The starting design is an antibody Fv set against an SRPBCC family protein from Actinomycetota. Residues are numbered sequentially along each chain shown, not by an antibody scheme.

Target sequence, possibly one domain of the protein: MSTGSASITIDRPPAEVWAAIADITRMGDWSPECIAGRWVGGATGPAIGATFEGDNVAKLAGRTIKKWTTTSEVTACEPGAVFEFVAEGYTTWRYSFEAAGTGTRVTETFDYTAKGFMGFVYDKVLFRPKAMTKGMQRTLERVKAGLEHP

Starting design: VH: QVQLVQSGAEVKKPGSSVKVSCKASGGVSDSLIIGWVRQAPGQGLEWVGSVYVAYGKPNYARKFQGRVTITADKSSNIAYMELTSLRFEDTAVYYCARVLLFFDPVSGTLRFAGLDVWGQGTTVTVSS VL: QSALTQPPSASGSPGQSVTISCTGTYNDLRHSRSISWYQQHAGKVPKLMIFEVNERPSGVPDRFSGSKSGNTASLTVSGLQAEDEADYYCSSYDLDLDEFVFGGGTKLTVL

Computed backbone of the complex, before any changes:
Amino acid sequence: MSTGSASITIDRPPAEVWAAIADITRMGDWSPECIAGRWVGGATGPAIGATFEGDNVAKLAGRTIKKWTTTSEVTACEPGAVFEFVAEGYTTWRYSFEAAGTGTRVTETFDYTAKGFMGFVYDKVLFRPKAMTKGMQRTLERVKAGLEHP
Amino acid sequence: QVQLVQSGAEVKKPGSSVKVSCKASGGVSDSLIIGWVRQAPGQGLEWVGSVYVAYGKPNYARKFQGRVTITADKSSNIAYMELTSLRFEDTAVYYCARVLLFFDPVSGTLRFAGLDVWGQGTTVTVSS
Amino acid sequence: QSALTQPPSASGSPGQSVTISCTGTYNDLRHSRSISWYQQHAGKVPKLMIFEVNERPSGVPDRFSGSKSGNTASLTVSGLQAEDEADYYCSSYDLDLDEFVFGGGTKLTVL
Repeated sequence: MSTGSASITIDRPPAEVWAAIADITRMGDWSPECIAGRWVGGATGPAIGATFEGDNVAKLAGRTIKKWTTTSEVTACEPGAVFEFVAEGYTTWRYSFEAAGTGTRVTETFDYTAKGFMGFVYDKVLFRPKAMTKGMQRTLERVKAGLEHP
Repeated sequence: QVQLVQSGAEVKKPGSSVKVSCKASGGVSDSLIIGWVRQAPGQGLEWVGSVYVAYGKPNYARKFQGRVTITADKSSNIAYMELTSLRFEDTAVYYCARVLLFFDPVSGTLRFAGLDVWGQGTTVTVSS
Repeated sequence: QSALTQPPSASGSPGQSVTISCTGTYNDLRHSRSISWYQQHAGKVPKLMIFEVNERPSGVPDRFSGSKSGNTASLTVSGLQAEDEADYYCSSYDLDLDEFVFGGGTKLTVL
């Protein structure tokens, strides 16, 4: 089992911060790799059981060298408090929101729950918790900037 | 270009065992995972198991648990599949194949995307 | 009973398009991008034609394409040619079983 965490304080109310993060159609505003998010399978917004896709690119010198799609399902959805989804059936992403004065402390965590062979391979081959944590921190910083300085 | 070359055909009696080898060459990475797939005459493809060569870590399909042992020699990049207590229905072509890995850094997922390089196959005939 | 259901046969005339389906039986494809397709000519080794739902390995003609909708993946062969006559298998990696699972195969006949 591997986990990672990042947190940030955003000077906006929890309901506003939650709404920005739970609107996965805005993923392109926050993620350098994700260029689009869309609800699929009849879903129109955040709700438990709603599915969404994220379209991602990797670029070199301004040219797209790789494209892929990630599919996720929402597993927790409590406005102002929690937004959670499972990516590709096994990596859980969770956002929690706590009031911090007039602002919000946002904690982003990931946890992959695959055990056995897949989990062993994941831990050895490509998984870099420190690098992922840096990316998580950068994403939270972009959300903060976007909400505080629209 | 990774290539997989398997050991030759085997004729075995019921109740015995067989050990098939699969040598990887040609730009083999430290993340090499070799899977084993069998195909009985006139039938479809069936997963047997795999090994993460660098660590010798095996994974066995539930159908074969207790009868199969999959091992690897990291220094030579050879994987082995041994099947014991052979039955007539174990008659098949046994293929090794490389598991294609796909890492998705946005979702933090690793996917086993398919079997992209195949050995030539090893025919195992179980006959009395 | 295969983990993935394919029609046992499919056919088309040269130049037409044929689509082969692959539906999760006890395997759920909705949340998986680890879907692959293999072509096998009689007496030959299988060949990877599509991976990650819709990606082609180098050397596979672009008339082979893949897609997925819900629990069903599809392989489409356009501009059908005589050499496309083969068996086609879909596959996915099942995270709960920790195994590759295969469809039962589809014999594609070119008329």

The long CDR-H3 loop lies across the target's strands, reaching Trp68, Thr70, Thr91 and Trp93. CDR-H1 and CDR-H2 meet a helical patch formed by the target's Phe117, Phe120 and Val121, while the light chain touches the target at Glu73, Glu88, Tyr90 and Met118. Below, antibody residues are marked heavy-chain or light-chain, and unmarked residues belong to the target. All structures, and all verdicts on whether binding rises, falls or holds, are computed rather than measured.

The first mutant combines heavy-chain Gly108His and Phe112Asp. The glycine's backbone hydrogen-bonds to Thr91 and Tyr122, and the phenylalanine rests against Phe117, Met118 and Val121. Predicted affinity is about the same, so the starting design stays. The pose shifts: the histidine bonds to Thr91 and settles among Tyr90, Phe110, Tyr112, Tyr122 and Met132, while the aspartate finds no lasting partner. A gain at one position may offset a loss at the other.

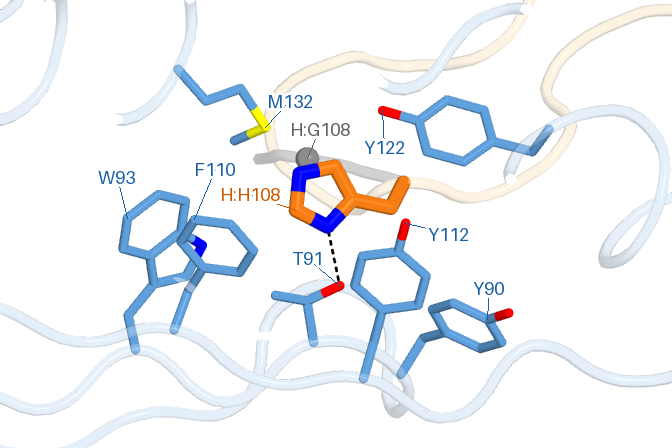
Heavy-chain Gly108His, with the old residue in gray, the new in orange, and target residues including Thr91, Phe110 and Tyr122 in blue. These views use one predicted model apiece and draw its polar contacts as dashes; the description keeps to bonds found in a majority of the models.

Next, heavy-chain Leu110Arg is paired with light-chain Arg33Leu. The original leucine contacts Met118, Val121 and Tyr122, and the original arginine lies against Thr69 and Glu88, bonding to the latter through its backbone. Predicted affinity decreases sharply, and both replacements are dropped. The model cannot place this antibody reliably, so there are no new contacts to read. Putting a charge into a hydrophobic patch and removing one beside a glutamate are both plausible causes.

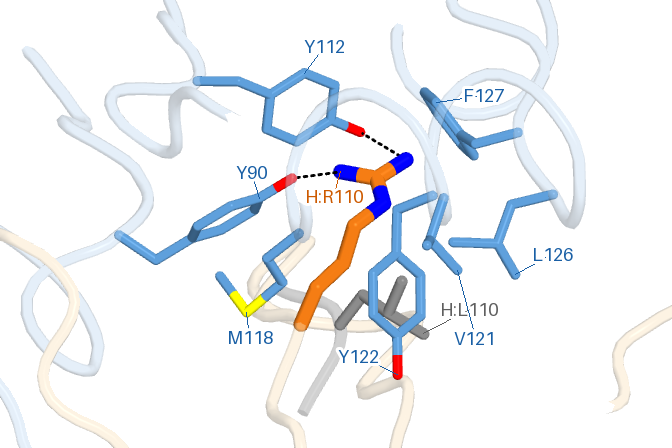
Heavy-chain Leu110Arg, shown with the target's Met118, Val121 and Tyr122.

Heavy-chain Pro58Lys and Thr109Arg replace a proline that grazes Phe117 and a threonine that sits against Ala87 and Glu88. This mutant is far less likely to bind, by the model, and is set aside. Again no dependable pose emerges. Arginine may be too long for the threonine's space, or losing proline may loosen CDR-H2, but the two effects cannot be separated.

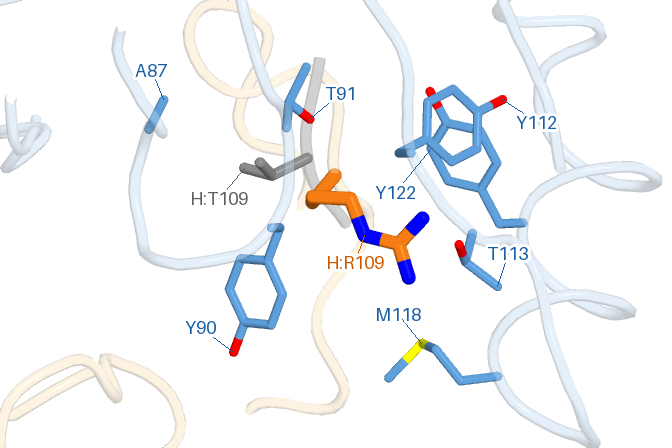
Heavy-chain Thr109Arg, shown with the target's Ala87, Tyr90 and Thr91.

Light-chain His31Gln changes a CDR-L1 residue that touches and hydrogen-bonds to Glu73. The mutant is comparable by the score and is not kept. Glutamine makes the same contact and bond, which suggests that either polar side chain can fill this role.

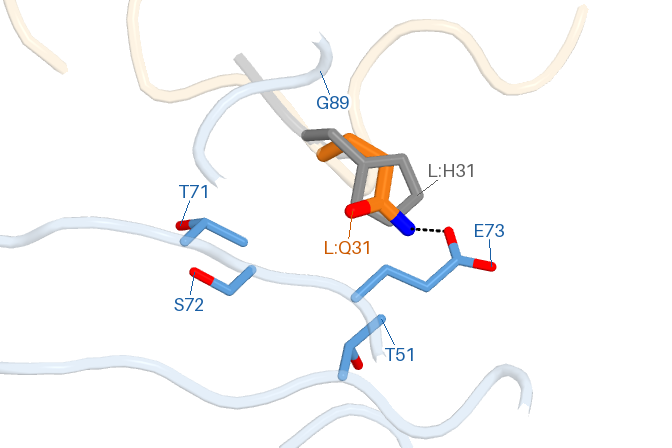
Light-chain His31Gln near the target's Thr51, Thr71 and Glu73.

Heavy-chain Gly108Lys returns to the glycine whose backbone bonds to Thr91 and Tyr122. Predicted affinity increases, making this the best design so far. Lysine keeps both bonds, stretches along Trp93, Phe110 and Met132, and adds a hydrogen bond to the backbone of Met132. Its hydrocarbon stem probably fills space that glycine leaves empty, while its charged tip finds a polar partner. Subsequent mutants carry this lysine.

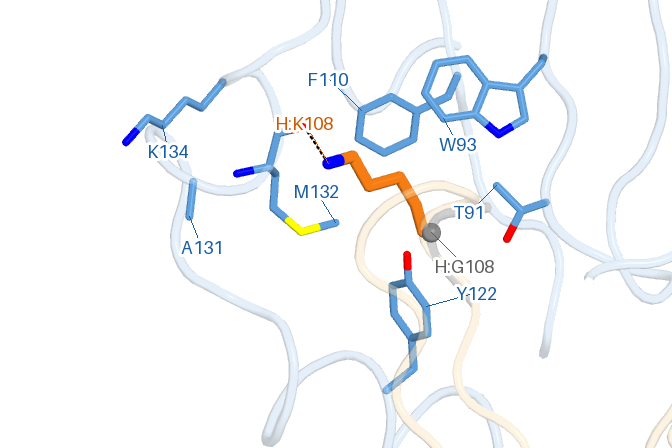
Heavy-chain Gly108Lys among the target's Trp93, Phe110 and Met132.

In CDR-H2, heavy-chain Tyr55Phe removes the hydroxyl from a ring lying against Phe120 and Lys124. Predicted affinity holds steady, and tyrosine stays. Phenylalanine touches the same residues, so the ring appears to matter more than its hydroxyl.

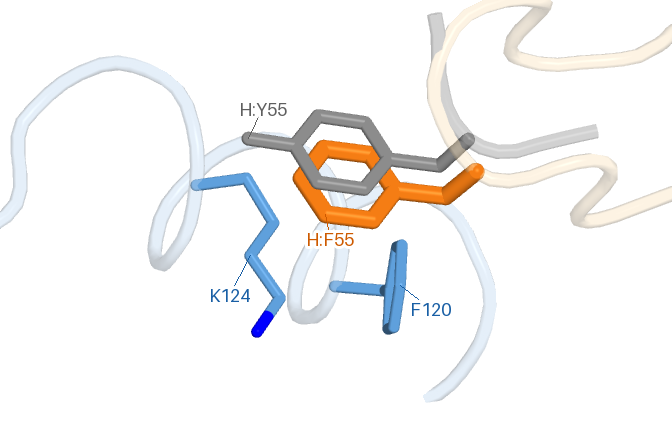
Heavy-chain Tyr55Phe beside the target's Phe120 and Lys124.

Heavy-chain Phe102Met and light-chain Tyr93Val remove two aromatic rings, the first resting on Lys66 and Trp68 and the second on Met118. The pair is predicted to leave binding much as it is, and neither is adopted. Methionine only brushes Lys66, and valine hardly reaches Tyr90. Hydrogen bonds rearrange elsewhere, including new ones from heavy-chain Thr109 to Thr91 and from light-chain Asp98 to Tyr90, which may compensate for the lost packing.

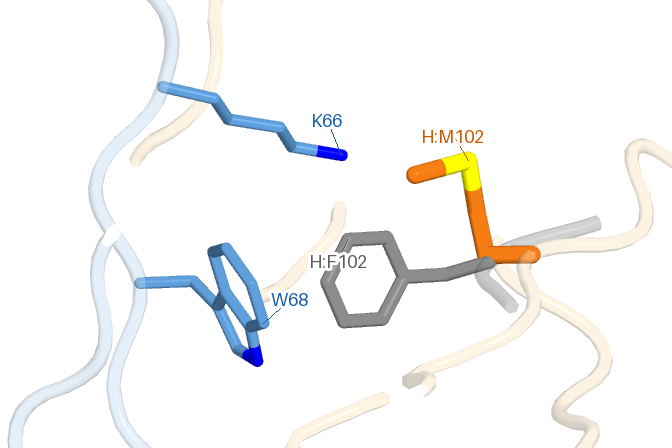
Heavy-chain Phe102Met beside the target's Lys66 and Trp68.

Light-chain Asp98Met replaces a CDR-L3 carboxylate that touches Phe117 and hydrogen-bonds to the backbone of Phe117 and Met118, at the start of a helix. By the model, the mutant is about as likely to bind as the best design so far, which stands. Methionine loses those bonds and lies against Lys115 and Gly116 instead. Aspartate generally suits the exposed amides at a helix start, but here the new packing seems an even trade.

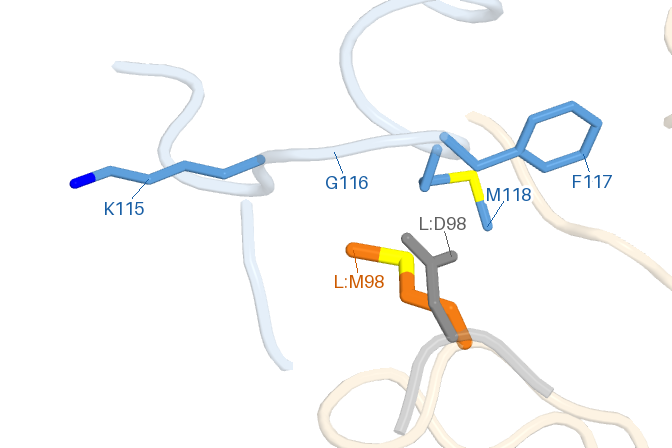
Light-chain Asp98Met with the target's Lys115, Gly116, Phe117 and Met118.

Heavy-chain Asp104Gln alters a CDR-H3 residue that leans on Trp68 and hydrogen-bonds to both Trp68 and Thr70. Predicted affinity is lower, so aspartate is retained. Glutamine still touches Trp68 but makes neither bond, and the bond from light-chain His31 to Glu73 also disappears. The shorter carboxylate probably puts its oxygens where the target's donors can reach them, a geometry the longer amide misses.

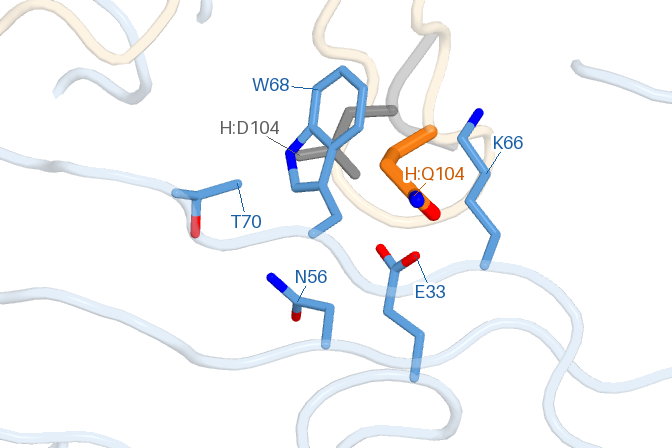
Heavy-chain Asp104Gln near the target's Trp68 and Thr70.

Heavy-chain Ser107His enlarges a residue that touches Thr70 and bonds through its backbone to Trp93. The replacement is predicted to diminish binding and is discarded. Histidine keeps those interactions, adds a hydrogen bond to Thr70 and reaches Ala87, so its own contacts do not explain the result. The cost may lie elsewhere: heavy-chain Leu110 and light-chain Arg33 lose their backbone bonds to Tyr90 and Glu88, respectively, and light-chain Leu95 parts from Met118.

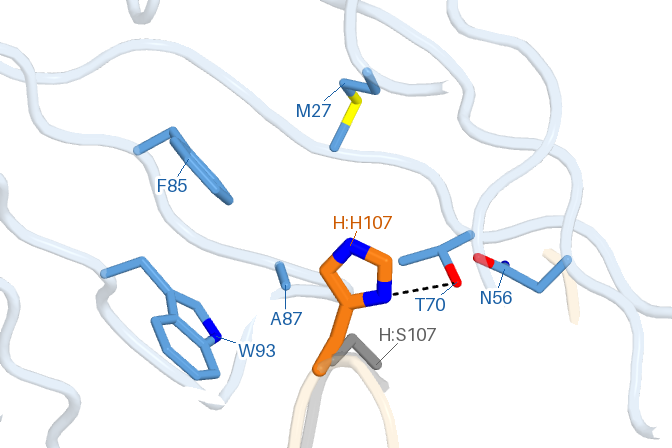
Heavy-chain Ser107His among the target's Thr70, Ala87 and Trp93.

Light-chain Leu95Val shortens a side chain that contacts Gly89, Tyr90 and Met118. Predicted affinity is essentially unchanged, and leucine remains. Valine reaches only Tyr90, suggesting that the other contacts contribute little.

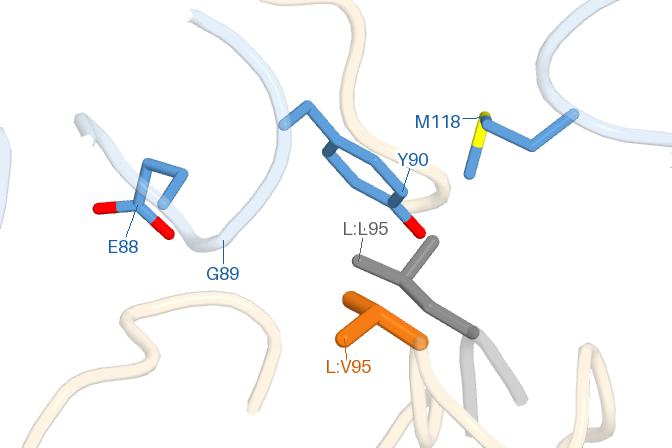
Light-chain Leu95Val near the target's Gly89, Tyr90 and Met118.

Heavy-chain Ser107Trp revisits the serine that touches Thr70 and makes a backbone bond to Trp93. The mutant is superior by the score and becomes the best design so far. Tryptophan preserves both interactions, fits against Met27, Cys34, Phe85 and Trp93, and hydrogen-bonds to Asn56. The indole seems to fill a largely hydrophobic pocket while satisfying its ring NH. Histidine, smaller and more polar, does not reach that lining, which may explain why the two rings fare differently.

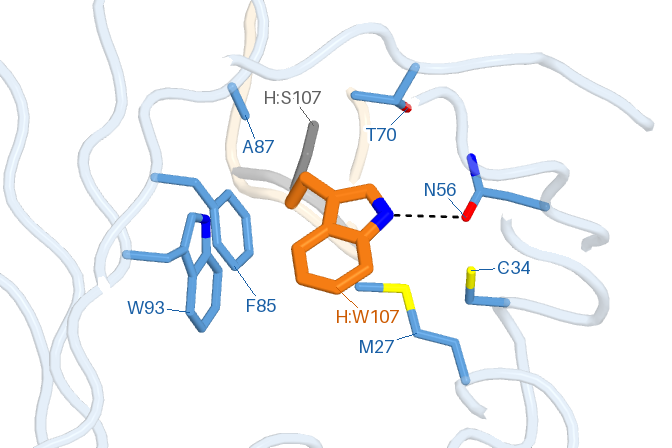
Heavy-chain Ser107Trp among the target's Met27, Cys34, Asn56, Phe85 and Trp93.

On that background, heavy-chain Arg111Thr is combined with light-chain His31Phe. The arginine forms a salt bridge with Glu88 and bonds to the backbone of Thr69, while the histidine touches Thr51 and bonds to Glu73. Predicted affinity is higher, and both replacements join the best design so far. Threonine only skims Glu88 and Tyr90, whereas phenylalanine spreads over Thr51, Thr71, Ser72, Glu73 and Glu88. Glu88 gains a hydrogen bond from heavy-chain Thr109, though it now also lies near the like charge of heavy-chain Asp104. Broader packing may outweigh the lost polar bonds, but neither replacement can be credited alone.

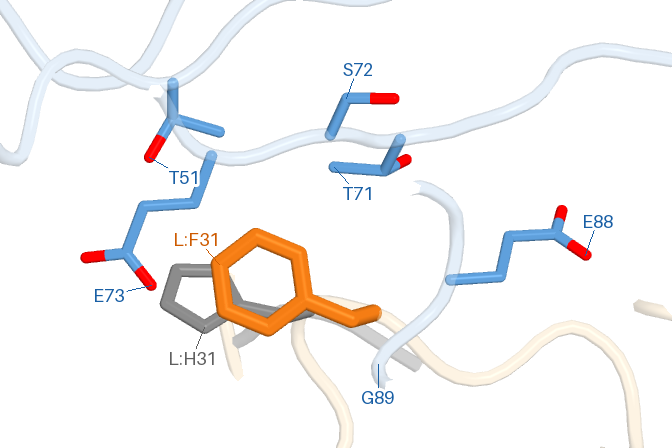
Light-chain His31Phe with the target's Thr51, Thr71, Ser72, Glu73 and Glu88.

Heavy-chain Trp107Ser puts serine back in place of the indole that contacts Met27, Cys34, Thr70, Phe85 and Trp93 and bonds to Asn56. Predicted affinity decreases, so tryptophan stays. Serine holds only the backbone bond to Trp93, supporting the idea that filling this pocket still matters after the other changes.

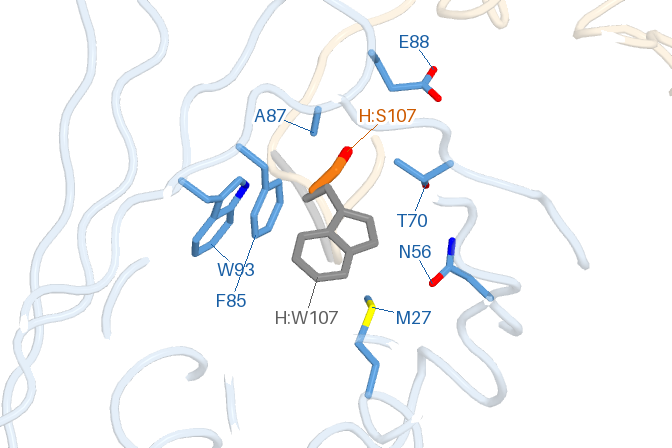
Heavy-chain Trp107Ser among the target's Met27, Asn56, Phe85 and Trp93.

Light-chain Leu95Gln places a polar side chain where leucine meets Tyr90 and Met118. The mutant is level by the score and is not carried forward. Glutamine keeps both contacts. Taken with the valine result, this points to a position tolerant of modest changes in size and polarity.

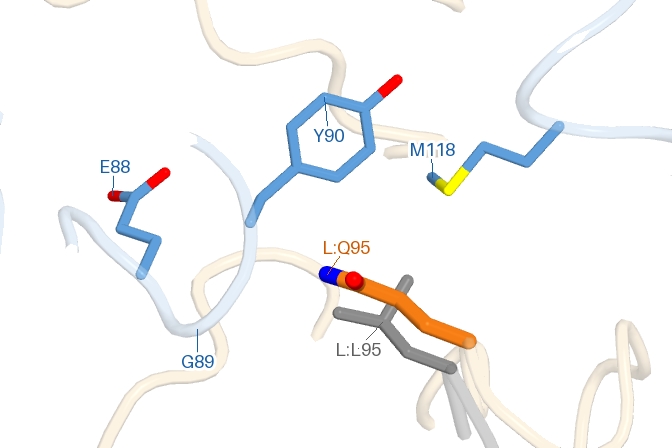
Light-chain Leu95Gln beside the target's Tyr90 and Met118.

Heavy-chain Tyr52Trp and Pro105Leu change a tyrosine set against Phe117, Phe120, Val121 and Lys124 and a proline resting on Trp68. Predicted affinity stays about the same, and the best design so far is retained. Tryptophan covers the same helical residues, while leucine leaves Trp68 and makes only glancing contact with Met132. The larger ring apparently adds little, and a new contact between heavy-chain Val106 and Asn56 may offset the proline's loss.

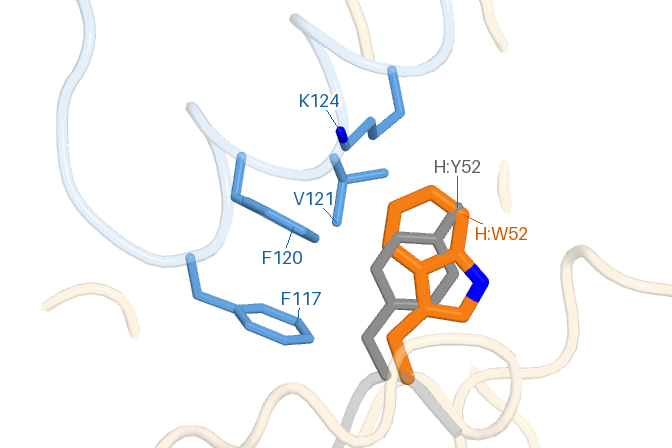
Heavy-chain Tyr52Trp with the target's Phe117, Phe120, Val121 and Lys124.

The best design overall carries heavy-chain Ser107Trp, Gly108Lys and Arg111Thr together with light-chain His31Phe. Its predicted affinity is far higher than that of the starting design, and its interface is modelled with confidence.

Final design: VH: QVQLVQSGAEVKKPGSSVKVSCKASGGVSDSLIIGWVRQAPGQGLEWVGSVYVAYGKPNYARKFQGRVTITADKSSNIAYMELTSLRFEDTAVYYCARVLLFFDPVWKTLTFAGLDVWGQGTTVTVSS VL: QSALTQPPSASGSPGQSVTISCTGTYNDLRFSRSISWYQQHAGKVPKLMIFEVNERPSGVPDRFSGSKSGNTASLTVSGLQAEDEADYYCSSYDLDLDEFVFGGGTKLTVL

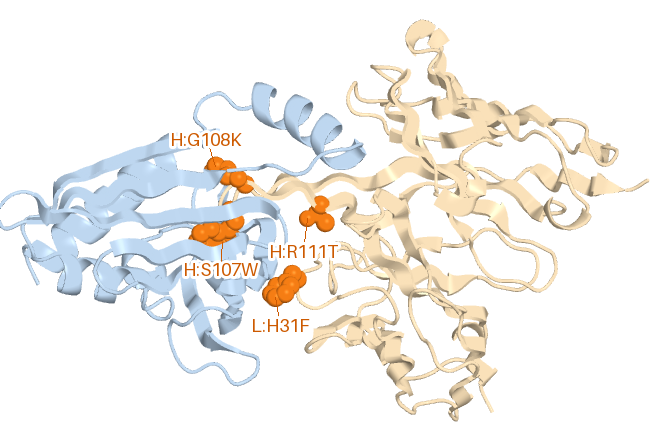
The whole final complex, with the target in pale blue, the antibody in pale orange and the side chains that differ from the start as orange spheres.

Against this target, the predictions favor a CDR-H3 that fills the space around Trp93 while keeping its backbone hydrogen bonds. That means a large aromatic with a hydrogen-bond donor at heavy-chain 107, a long side chain with a polar tip at heavy-chain 108, and a short acceptor such as aspartate at heavy-chain 104. Phenylalanine at light-chain 31 and threonine at heavy-chain 111 are favored as a pair. In the preferred design, the helix from Phe117 onward is covered by rings at heavy-chain 52 and 55 and by hydrophobic residues at heavy-chain 110 and 112, while light-chain 95 and 98 allow some variety.

The predictions disfavor serine or histidine at heavy-chain 107 and glutamine at heavy-chain 104. They also argue for caution with arginine at heavy-chain 109 or 110 and with removing heavy-chain Pro58 or light-chain Arg33, although those replacements are tested only in pairs.